# Substitutions in a minibinder against EIIAB-Man

The target is EIIAB-Man from Lachnospiraceae.

Target sequence: MKLIVSAHGMLAKEVVNSAGMVFGAIDDLDIVTFVPGENAETLKARYKELIDGYKEDEEILFLVDLFGGSPYNAAFETVIGQDRMDVITGLSLPMLIDVVGIRTMEEDIKAGEVYDKLSGDYVKSCKKLLGNTNEDEMEDDEL

Starting binder sequence: NNNGLSSPERAARMKEYKKQYEALRAELIFLAAKLEASGDLSDPKLLKELQEVAAERKAVIALMKAQ

Computed backbone of the complex, before any changes:
Amino acid sequence: MKLIVSAHGMLAKEVVNSAGMVFGAIDDLDIVTFVPGENAETLKARYKELIDGYKEDEEILFLVDLFGGSPYNAAFETVIGQDRMDVITGLSLPMLIDVVGIRTMEEDIKAGEVYDKLSGDYVKSCKKLLGNTNEDEMEDDEL
Amino acid sequence: NNNGLSSPERAARMKEYKKQYEALRAELIFLAAKLEASGDLSDPKLLKELQEVAAERKAVIALMKAQ
Repeated sequence: MKLIVSAHGMLAKEVVNSAGMVFGAIDDLDIVTFVPGENAETLKARYKELIDGYKEDEEILFLVDLFGGSPYNAAFETVIGQDRMDVITGLSLPMLIDVVGIRTMEEDIKAGEVYDKLSGDYVKSCKKLLGNTNEDEMEDDEL
Repeated sequence: NNNGLSSPERAARMKEYKKQYEALRAELIFLAAKLEASGDLSDPKLLKELQEVAAERKAVIALMKAQ
């Protein structure tokens, strides 16, 4: 399964670079940036260029920053009607790390199956954790 | 058979590995969220913790695949 990570500005590059520091080089992952002056057509052309270089029956998962943003809209137009493709919004470092882990665990995973396997627990509240009498390790690491 | 392990014994080992995998997965997600919230995606202390937990999870995944 190929990952296409696409987001506004430098977000995709920075998140992928940080994940690469954790895992080493991440295979089967491409980055498509979106900067001022570009539009959804620019992104669609870039996605098509990448996909045309992939194996014919490759599973493809887009990870994008914002629902309804240009990276999302371009990915949506690319994936619609394609059973081997999906797009997931809310790109963050913990989400990317979780997706890479799922792909490592399940080598034959389909792009459309990834969303239901996500932890979804990518955001923490210090106050909620303290109020719930969490693990002692959490108390030592207040942010 | 894995060197004389019974079917219930292999199932118990797989269940233990899945438990370890899920704990390491949750720890990775937590540490990654902490690194992102720090405003420095290259913080060397947090990165080192992430690398150590990722290596442990990779080892557990390899054990699960060997079953």

All structures and effects reported here are computed predictions, not measurements.

Round 1. With methionine in place of Leu28 and asparagine in place of both Leu41 and Met64, the binder is predicted to bind the target less readily. Originally, its loop residue Leu41 rests against target Glu14 and Ser18, Met64 meets target Met105, and Leu28 grazes target Ile97. The variant cannot be placed reliably. Making hydrophobic contacts polar may be the cost, although no substitution is isolated. The starting design remains the incumbent.

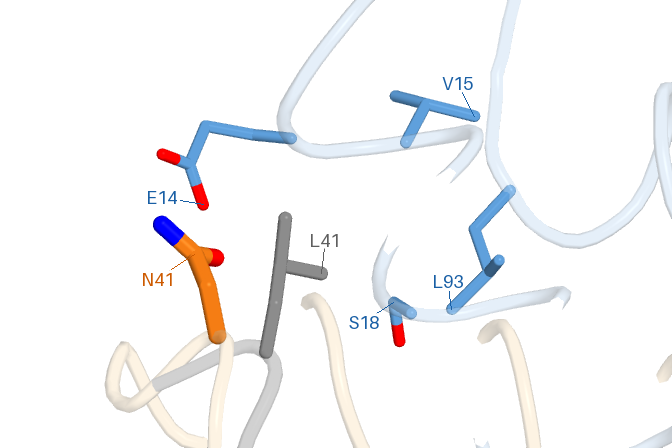
Asparagine (new, orange) in place of binder Leu41 (old, gray), overlaid on the earlier pose, with target Glu14, Val15, Ser18 and Leu93 in blue. Only one of the repeated predictions is pictured each time, with dashes for its possible hydrogen bonds; some don't hold up in repeat predictions, and the text doesn't count them.

Round 2. Put simply, leucine in place of Lys58 is expected to leave the binder sticking about as tightly as before. The lysine, in helix 2, has no consistent partner, and leucine only brushes target Thr104, so little changes at the interface. The substitution is not kept.

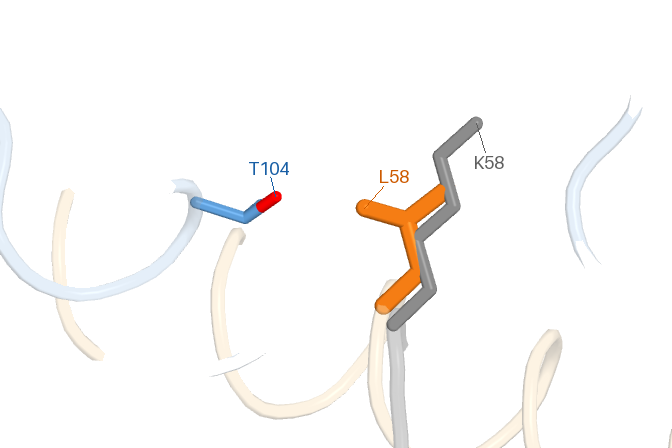
Leucine in place of binder Lys58, beside target Thr104.

Round 3. According to the structural model, threonine in place of binder Ser42 leaves binding essentially unaffected. The added methyl group turns this loop residue's glancing contact with target Met21 into closer packing, apparently too small a gain to matter here. The incumbent stands.

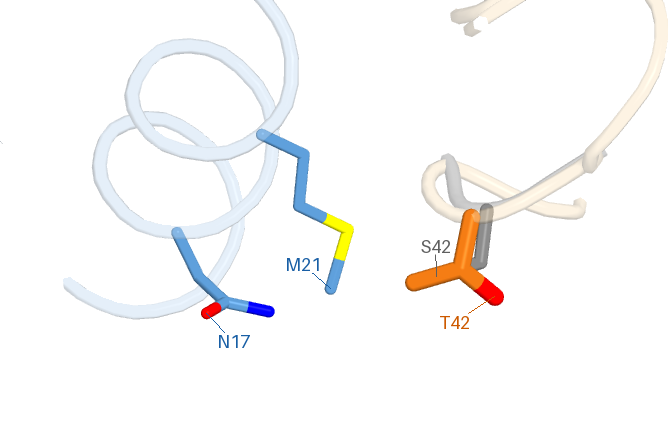
Threonine in place of binder Ser42, with target Asn17 and Met21.

Round 4. Given phenylalanine in place of Leu24, threonine in place of Ser38 and lysine in place of Leu63, the binder is predicted to bind less readily. None of these helical positions steadily touches the target in the incumbent, and the variant's placement is uncertain, so the contacts do not explain the decline. All are discarded.

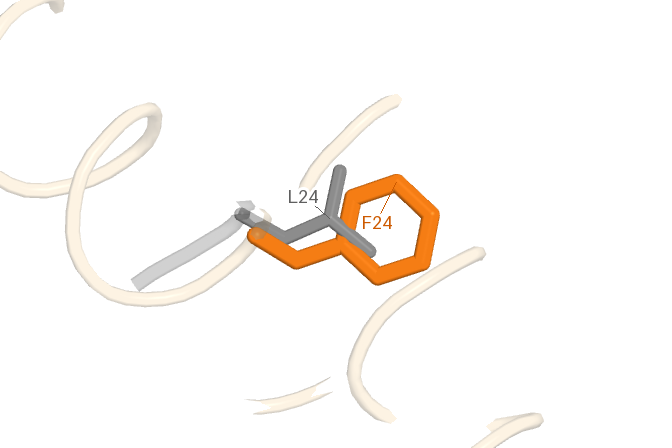
Phenylalanine in place of binder Leu24, with no target residue near enough to draw.

Round 5. Arginine in place of Ala32 and phenylalanine in place of Leu35 make the modelled binder stick less tightly. Both original helix 1 residues lie against target Leu93, and the alanine also meets target Pro94. No dependable complex emerges for the variant. Extra bulk or charge may suit this nonpolar patch poorly, but either substitution could be responsible, and neither is kept.

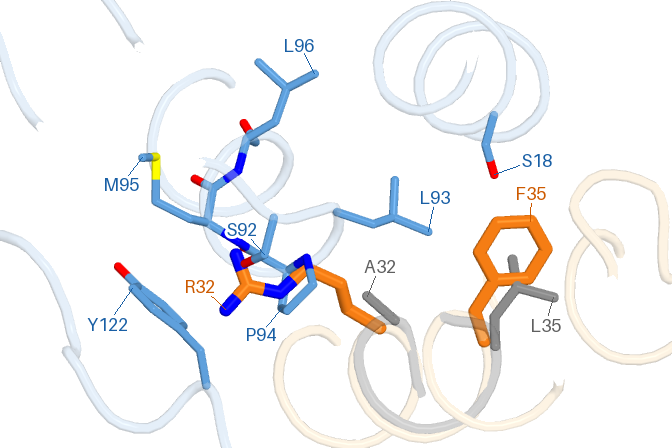
Arginine and phenylalanine in place of binder Ala32 and Leu35, overlaid on the earlier pose near target Leu93, Pro94 and Tyr122.

Round 6. In the prediction, isoleucine in place of binder Ala54 decreases binding. The alanine, in helix 2, lightly touches target Val22 and Phe23, while the variant has no well-defined bound position. Although these neighbours are hydrophobic, the gap may be too narrow for a larger, branched side chain. Alanine stays.

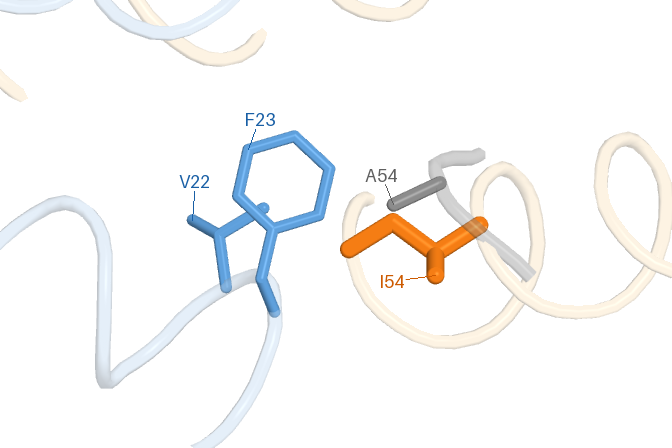
Isoleucine in place of binder Ala54, facing target Val22 and Phe23.

Round 7. With methionine in place of Ala33, threonine in place of Ser42 and glutamate in place of Asp43, the binder is predicted to bind more readily. Where alanine only skims target Pro94 and Tyr122, Met33 extends from helix 1 to pack against them and target Lys124. Binder Thr42 settles on target Met21, binder Glu43 has no steady partner, and binder Glu36 loses its packing against target Leu93. Since Thr42 alone is neutral in round 3, methionine's nonpolar reach is a plausible but unproven cause. This variant becomes the incumbent.

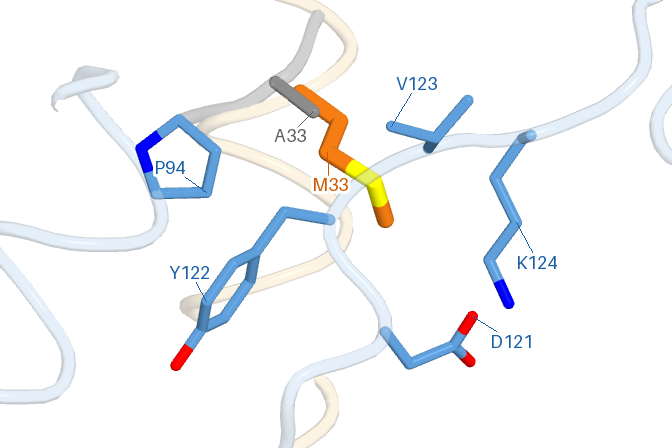
Methionine in place of binder Ala33, with target Pro94, Tyr122 and Lys124.

Round 8. Alanine in place of Pro8, asparagine in place of Met33 and methionine in place of Arg57 are expected to make the binder stick less tightly. Binder position 8 has no steady contact either way. Asn33 retains target Pro94 and hydrogen-bonds to the backbone of target Asp121, but gives up target Tyr122 and Lys124. That loss may outweigh the gains around target Phe23, where binder Met57 and Leu28 now pack and binder Lys58 hydrogen-bonds to the backbone. The set is dropped.

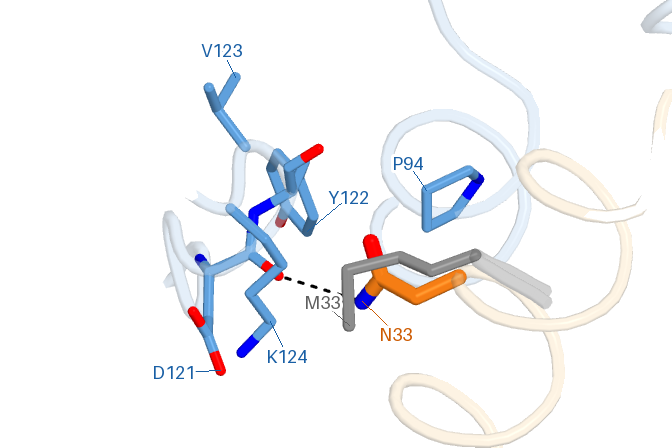
Asparagine in place of binder Met33, with target Pro94, Asp121, Tyr122 and Lys124.

Round 9. According to the model, methionine in place of binder Lys18 increases binding. The lysine, in helix 1, makes no lasting contact, whereas methionine just reaches target Met105; elsewhere, binder Leu41 loses its packing against target Ser18. An uncharged side chain may better suit the hydrophobic neighbour, though so light a contact is an incomplete explanation. Met18 is carried forward.

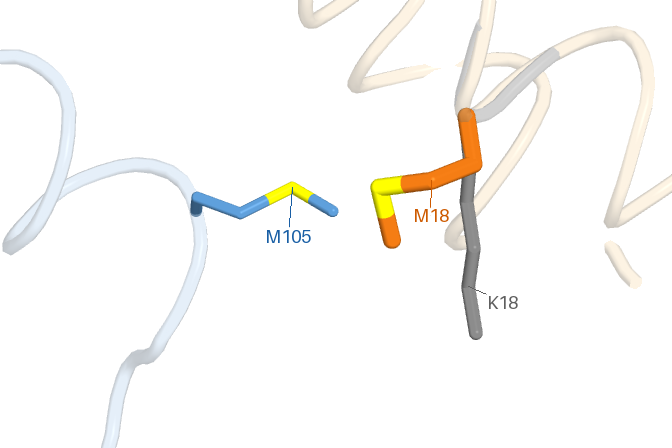
Methionine in place of binder Lys18, near target Met105.

Round 10. Carrying valine in place of Ile29, the binder is predicted to bind far less readily. The isoleucine, in helix 1, presses against target Asp98 and Tyr122, and the variant cannot be positioned with confidence. Valine is only one carbon smaller, which suggests that this site depends on a close fit. The incumbent is retained.

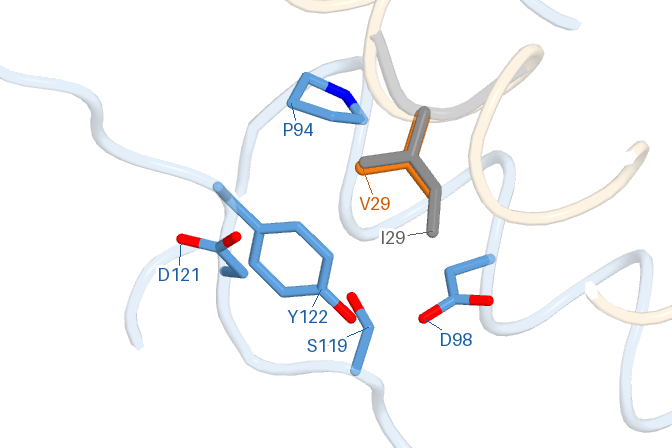
Valine in place of binder Ile29, with target Pro94, Asp98 and Tyr122.

Round 11. Valine in place of Tyr21 and tryptophan in place of Arg57 make the modelled binder stick less tightly. Val21 preserves the contact with target Met105. Trp57 covers target Phe23, Gly101, Thr104 and Met105, in a region arginine only grazes. Binder Leu41 and Lys58 also gain contacts, but binder Arg25 parts from target Ser119, and binder Met64 from target Met105. The large ring may displace its neighbours, or valine may cover less than tyrosine. Neither is adopted.

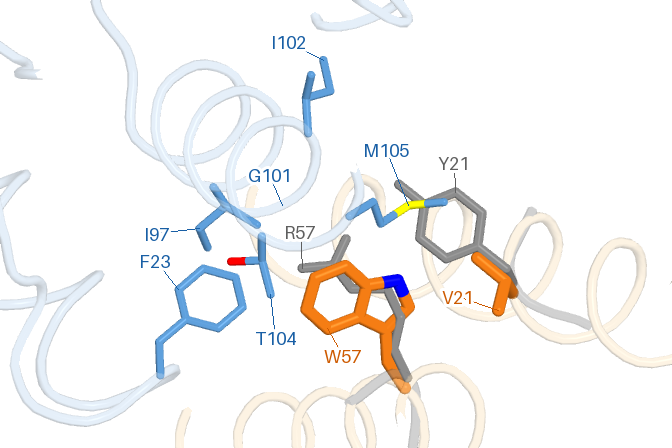
Tryptophan and valine in place of binder Arg57 and Tyr21, with target Phe23, Gly101, Thr104 and Met105.

Round 12. By computation, phenylalanine in place of binder Ile29, together with methionine in place of Ala54, greatly decreases binding. In the incumbent, the isoleucine sits against target Asp98 and Tyr122, and the alanine against target Phe23. The variant yields no trustworthy arrangement. Crowding at either site would agree with the close fits inferred in rounds 6 and 10. The incumbent is unchanged.

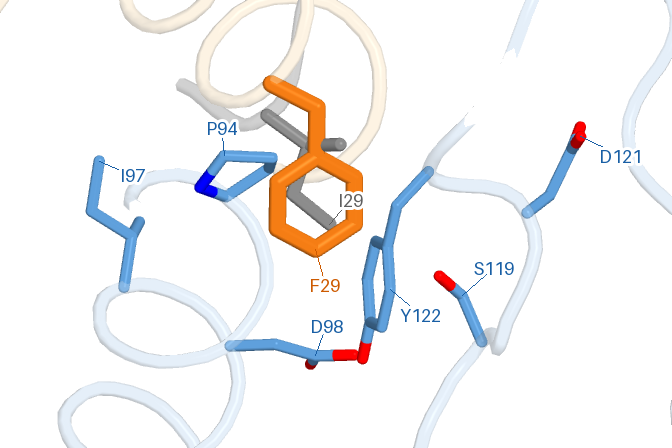
Phenylalanine in place of binder Ile29, with target Ile97, Asp98 and Tyr122.

Round 13. With arginine in place of Leu41, the binder is expected to bind less readily. The leucine lies against target Glu14 and Val15, and its backbone hydrogen-bonds to target Ser18. Arginine merely packs against that serine and forms no salt bridge with the glutamate. This loop position appears to prefer a compact hydrophobic side chain, and leucine stays.

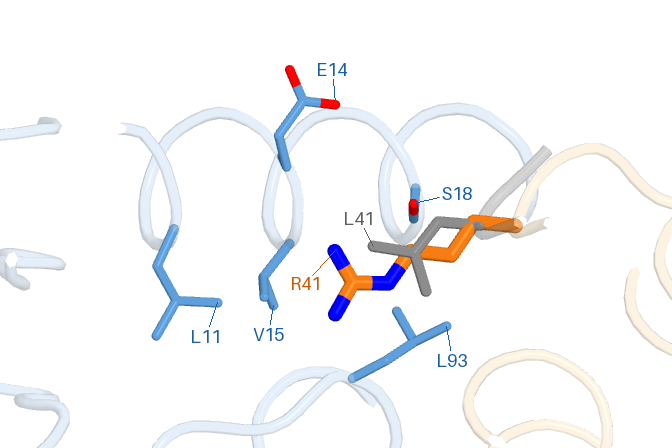
Arginine in place of binder Leu41, with target Glu14, Val15 and Ser18.

Round 14. Asparagine in place of Met33, tyrosine in place of Leu41 and glutamate in place of Arg57 are predicted to make the binder stick far less tightly. Its bound position is unresolved. The changes plausibly disturb the methionine's packing against target Pro94, Tyr122 and Lys124 and the leucine's against target Glu14 and Val15, while bringing a negative charge near target Phe23. Their shares cannot be separated, and none is kept.

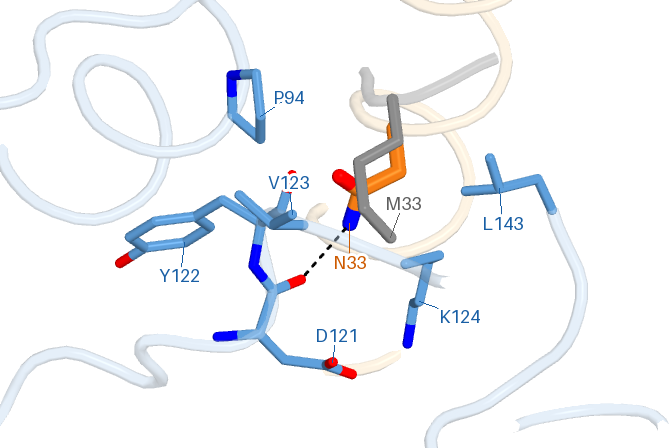
Asparagine in place of binder Met33, near target Pro94, Tyr122 and Lys124.

Round 15. According to the structural model, methionine in place of binder Arg57 increases binding. Arginine skirts target Phe23, Ile97 and Gly101, whereas methionine packs against the phenylalanine ring. Binder Leu28 also closes onto target Phe23 and Ile97, and binder Leu41 regains its packing with target Ser18. A flexible, uncharged chain probably suits this nonpolar surface, which implicates the other substitutions in the decline of round 8. Met57 joins the incumbent.

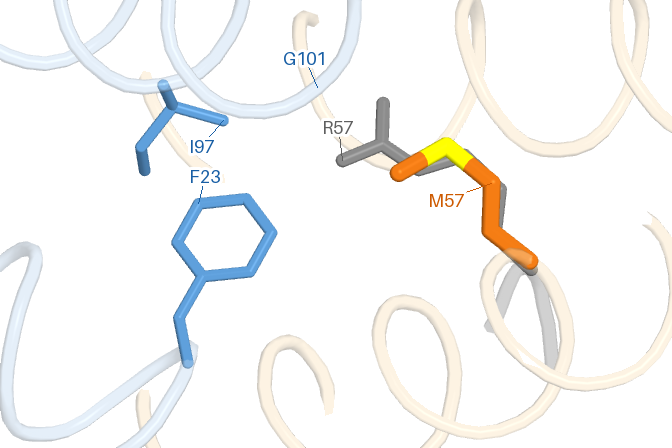
Methionine in place of binder Arg57, with target Phe23, Ile97 and Gly101.

Round 16. Given tryptophan in place of Ile29, phenylalanine in place of Thr42 and tyrosine in place of Met57, the binder is predicted to bind far less readily. Aromatic rings replace side chains already fitted against the target: isoleucine at Asp98 and Tyr122, threonine at Met21, and methionine at Phe23. No reliable complex results. Excess bulk is a likely cause, though no single position can be blamed. The incumbent holds.

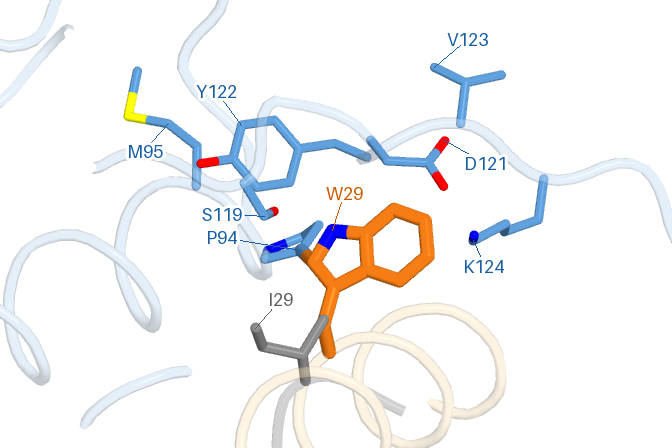
Tryptophan in place of binder Ile29, with target Pro94, Ser119 and Tyr122.

Round 17. Put simply, valine in place of Arg25 makes the modelled binder stick much less tightly. From helix 1, the arginine forms a salt bridge with target Asp98 and a hydrogen bond to the backbone of target Lys117. The variant's placement is uncertain, but a short nonpolar side chain can supply neither interaction, which probably accounts for the loss. Arginine is retained.

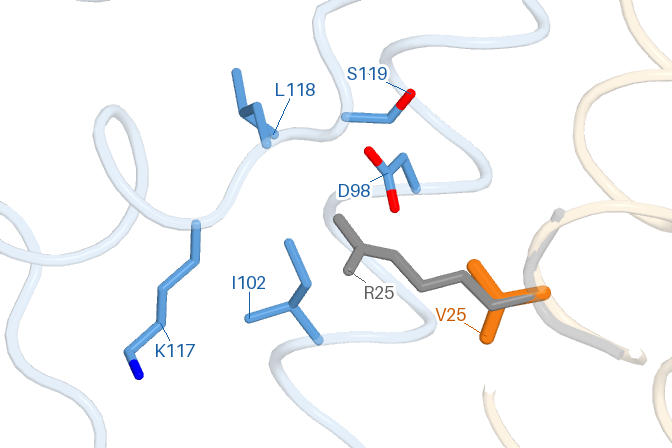
Valine in place of binder Arg25, overlaid on the earlier pose, with target Asp98, Lys117 and Ser119.

Round 18. In the prediction, threonine in place of binder Ser38, together with leucine in place of Lys58, increases binding. Position 38 has no steady contact before or after. The lysine packs against target Phe23 and hydrogen-bonds to its backbone, whereas leucine only brushes target Phe23 and Thr104, so the contacts do not account for the gain. Leu58 alone is neutral in round 2, suggesting a role for Thr38 or the intervening substitutions. Both are kept.

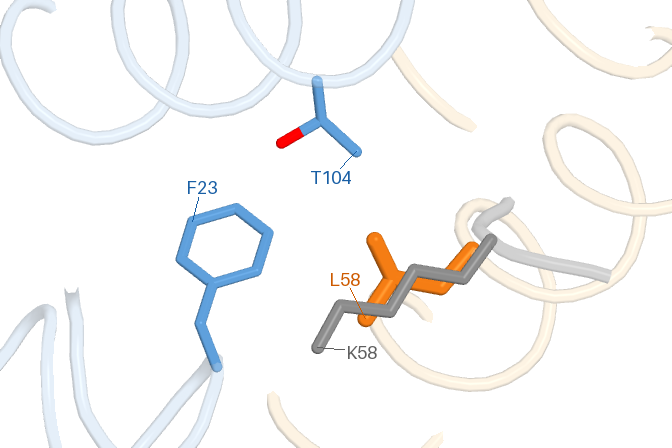
Leucine in place of binder Lys58, with target Phe23 and Thr104.

The round 18 design is the best overall, with a confidently modelled interface and far better predicted binding than the start. It carries Met18, Met33, Thr38, Thr42, Glu43, Met57 and Leu58.

Final binder sequence: NNNGLSSPERAARMKEYMKQYEALRAELIFLAMKLEATGDLTEPKLLKELQEVAAEMLAVIALMKAQ

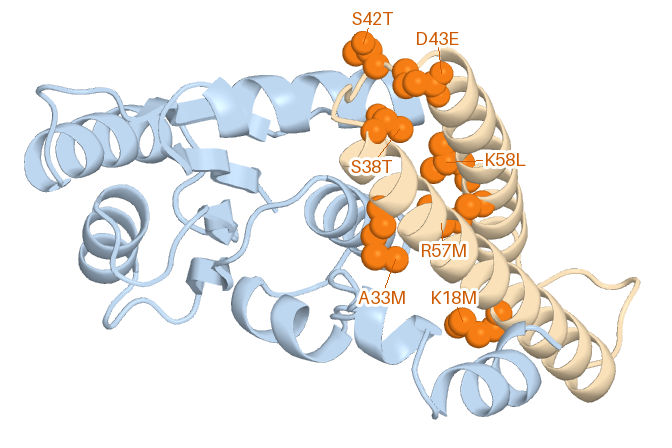
The final complex, with the target pale blue, the binder pale orange and side chains that differ from the start as orange spheres.

The predictions favor a closely fitted hydrophobic face anchored by binder Arg25, which pairs with target Asp98. Along helix 1, they favor isoleucine at 29 against target Asp98 and Tyr122, and Ala32 and Leu35 over target Leu93. They also support methionine at 33 across target Pro94, Tyr122 and Lys124, although that substitution is never tested alone. In the binder's loop, leucine at 41 is preferred against target Glu14, Val15 and Ser18.

Flexible nonpolar side chains are favored over the original charged ones at binder position 57, beside target Phe23, and at 18, beside target Met105. Binder position 54 appears best kept small against target Val22 and Phe23. Binder Tyr21, Ile61 and Met64 complete the packing around target Met105, though their individual contributions are unknown.

The predictions argue most strongly against losing the binder's Arg25 or resizing its Ile29. They also disfavor arginine at 41 and combinations that make hydrophobic contacts polar or put large aromatic rings at occupied sites, even when new contacts appear.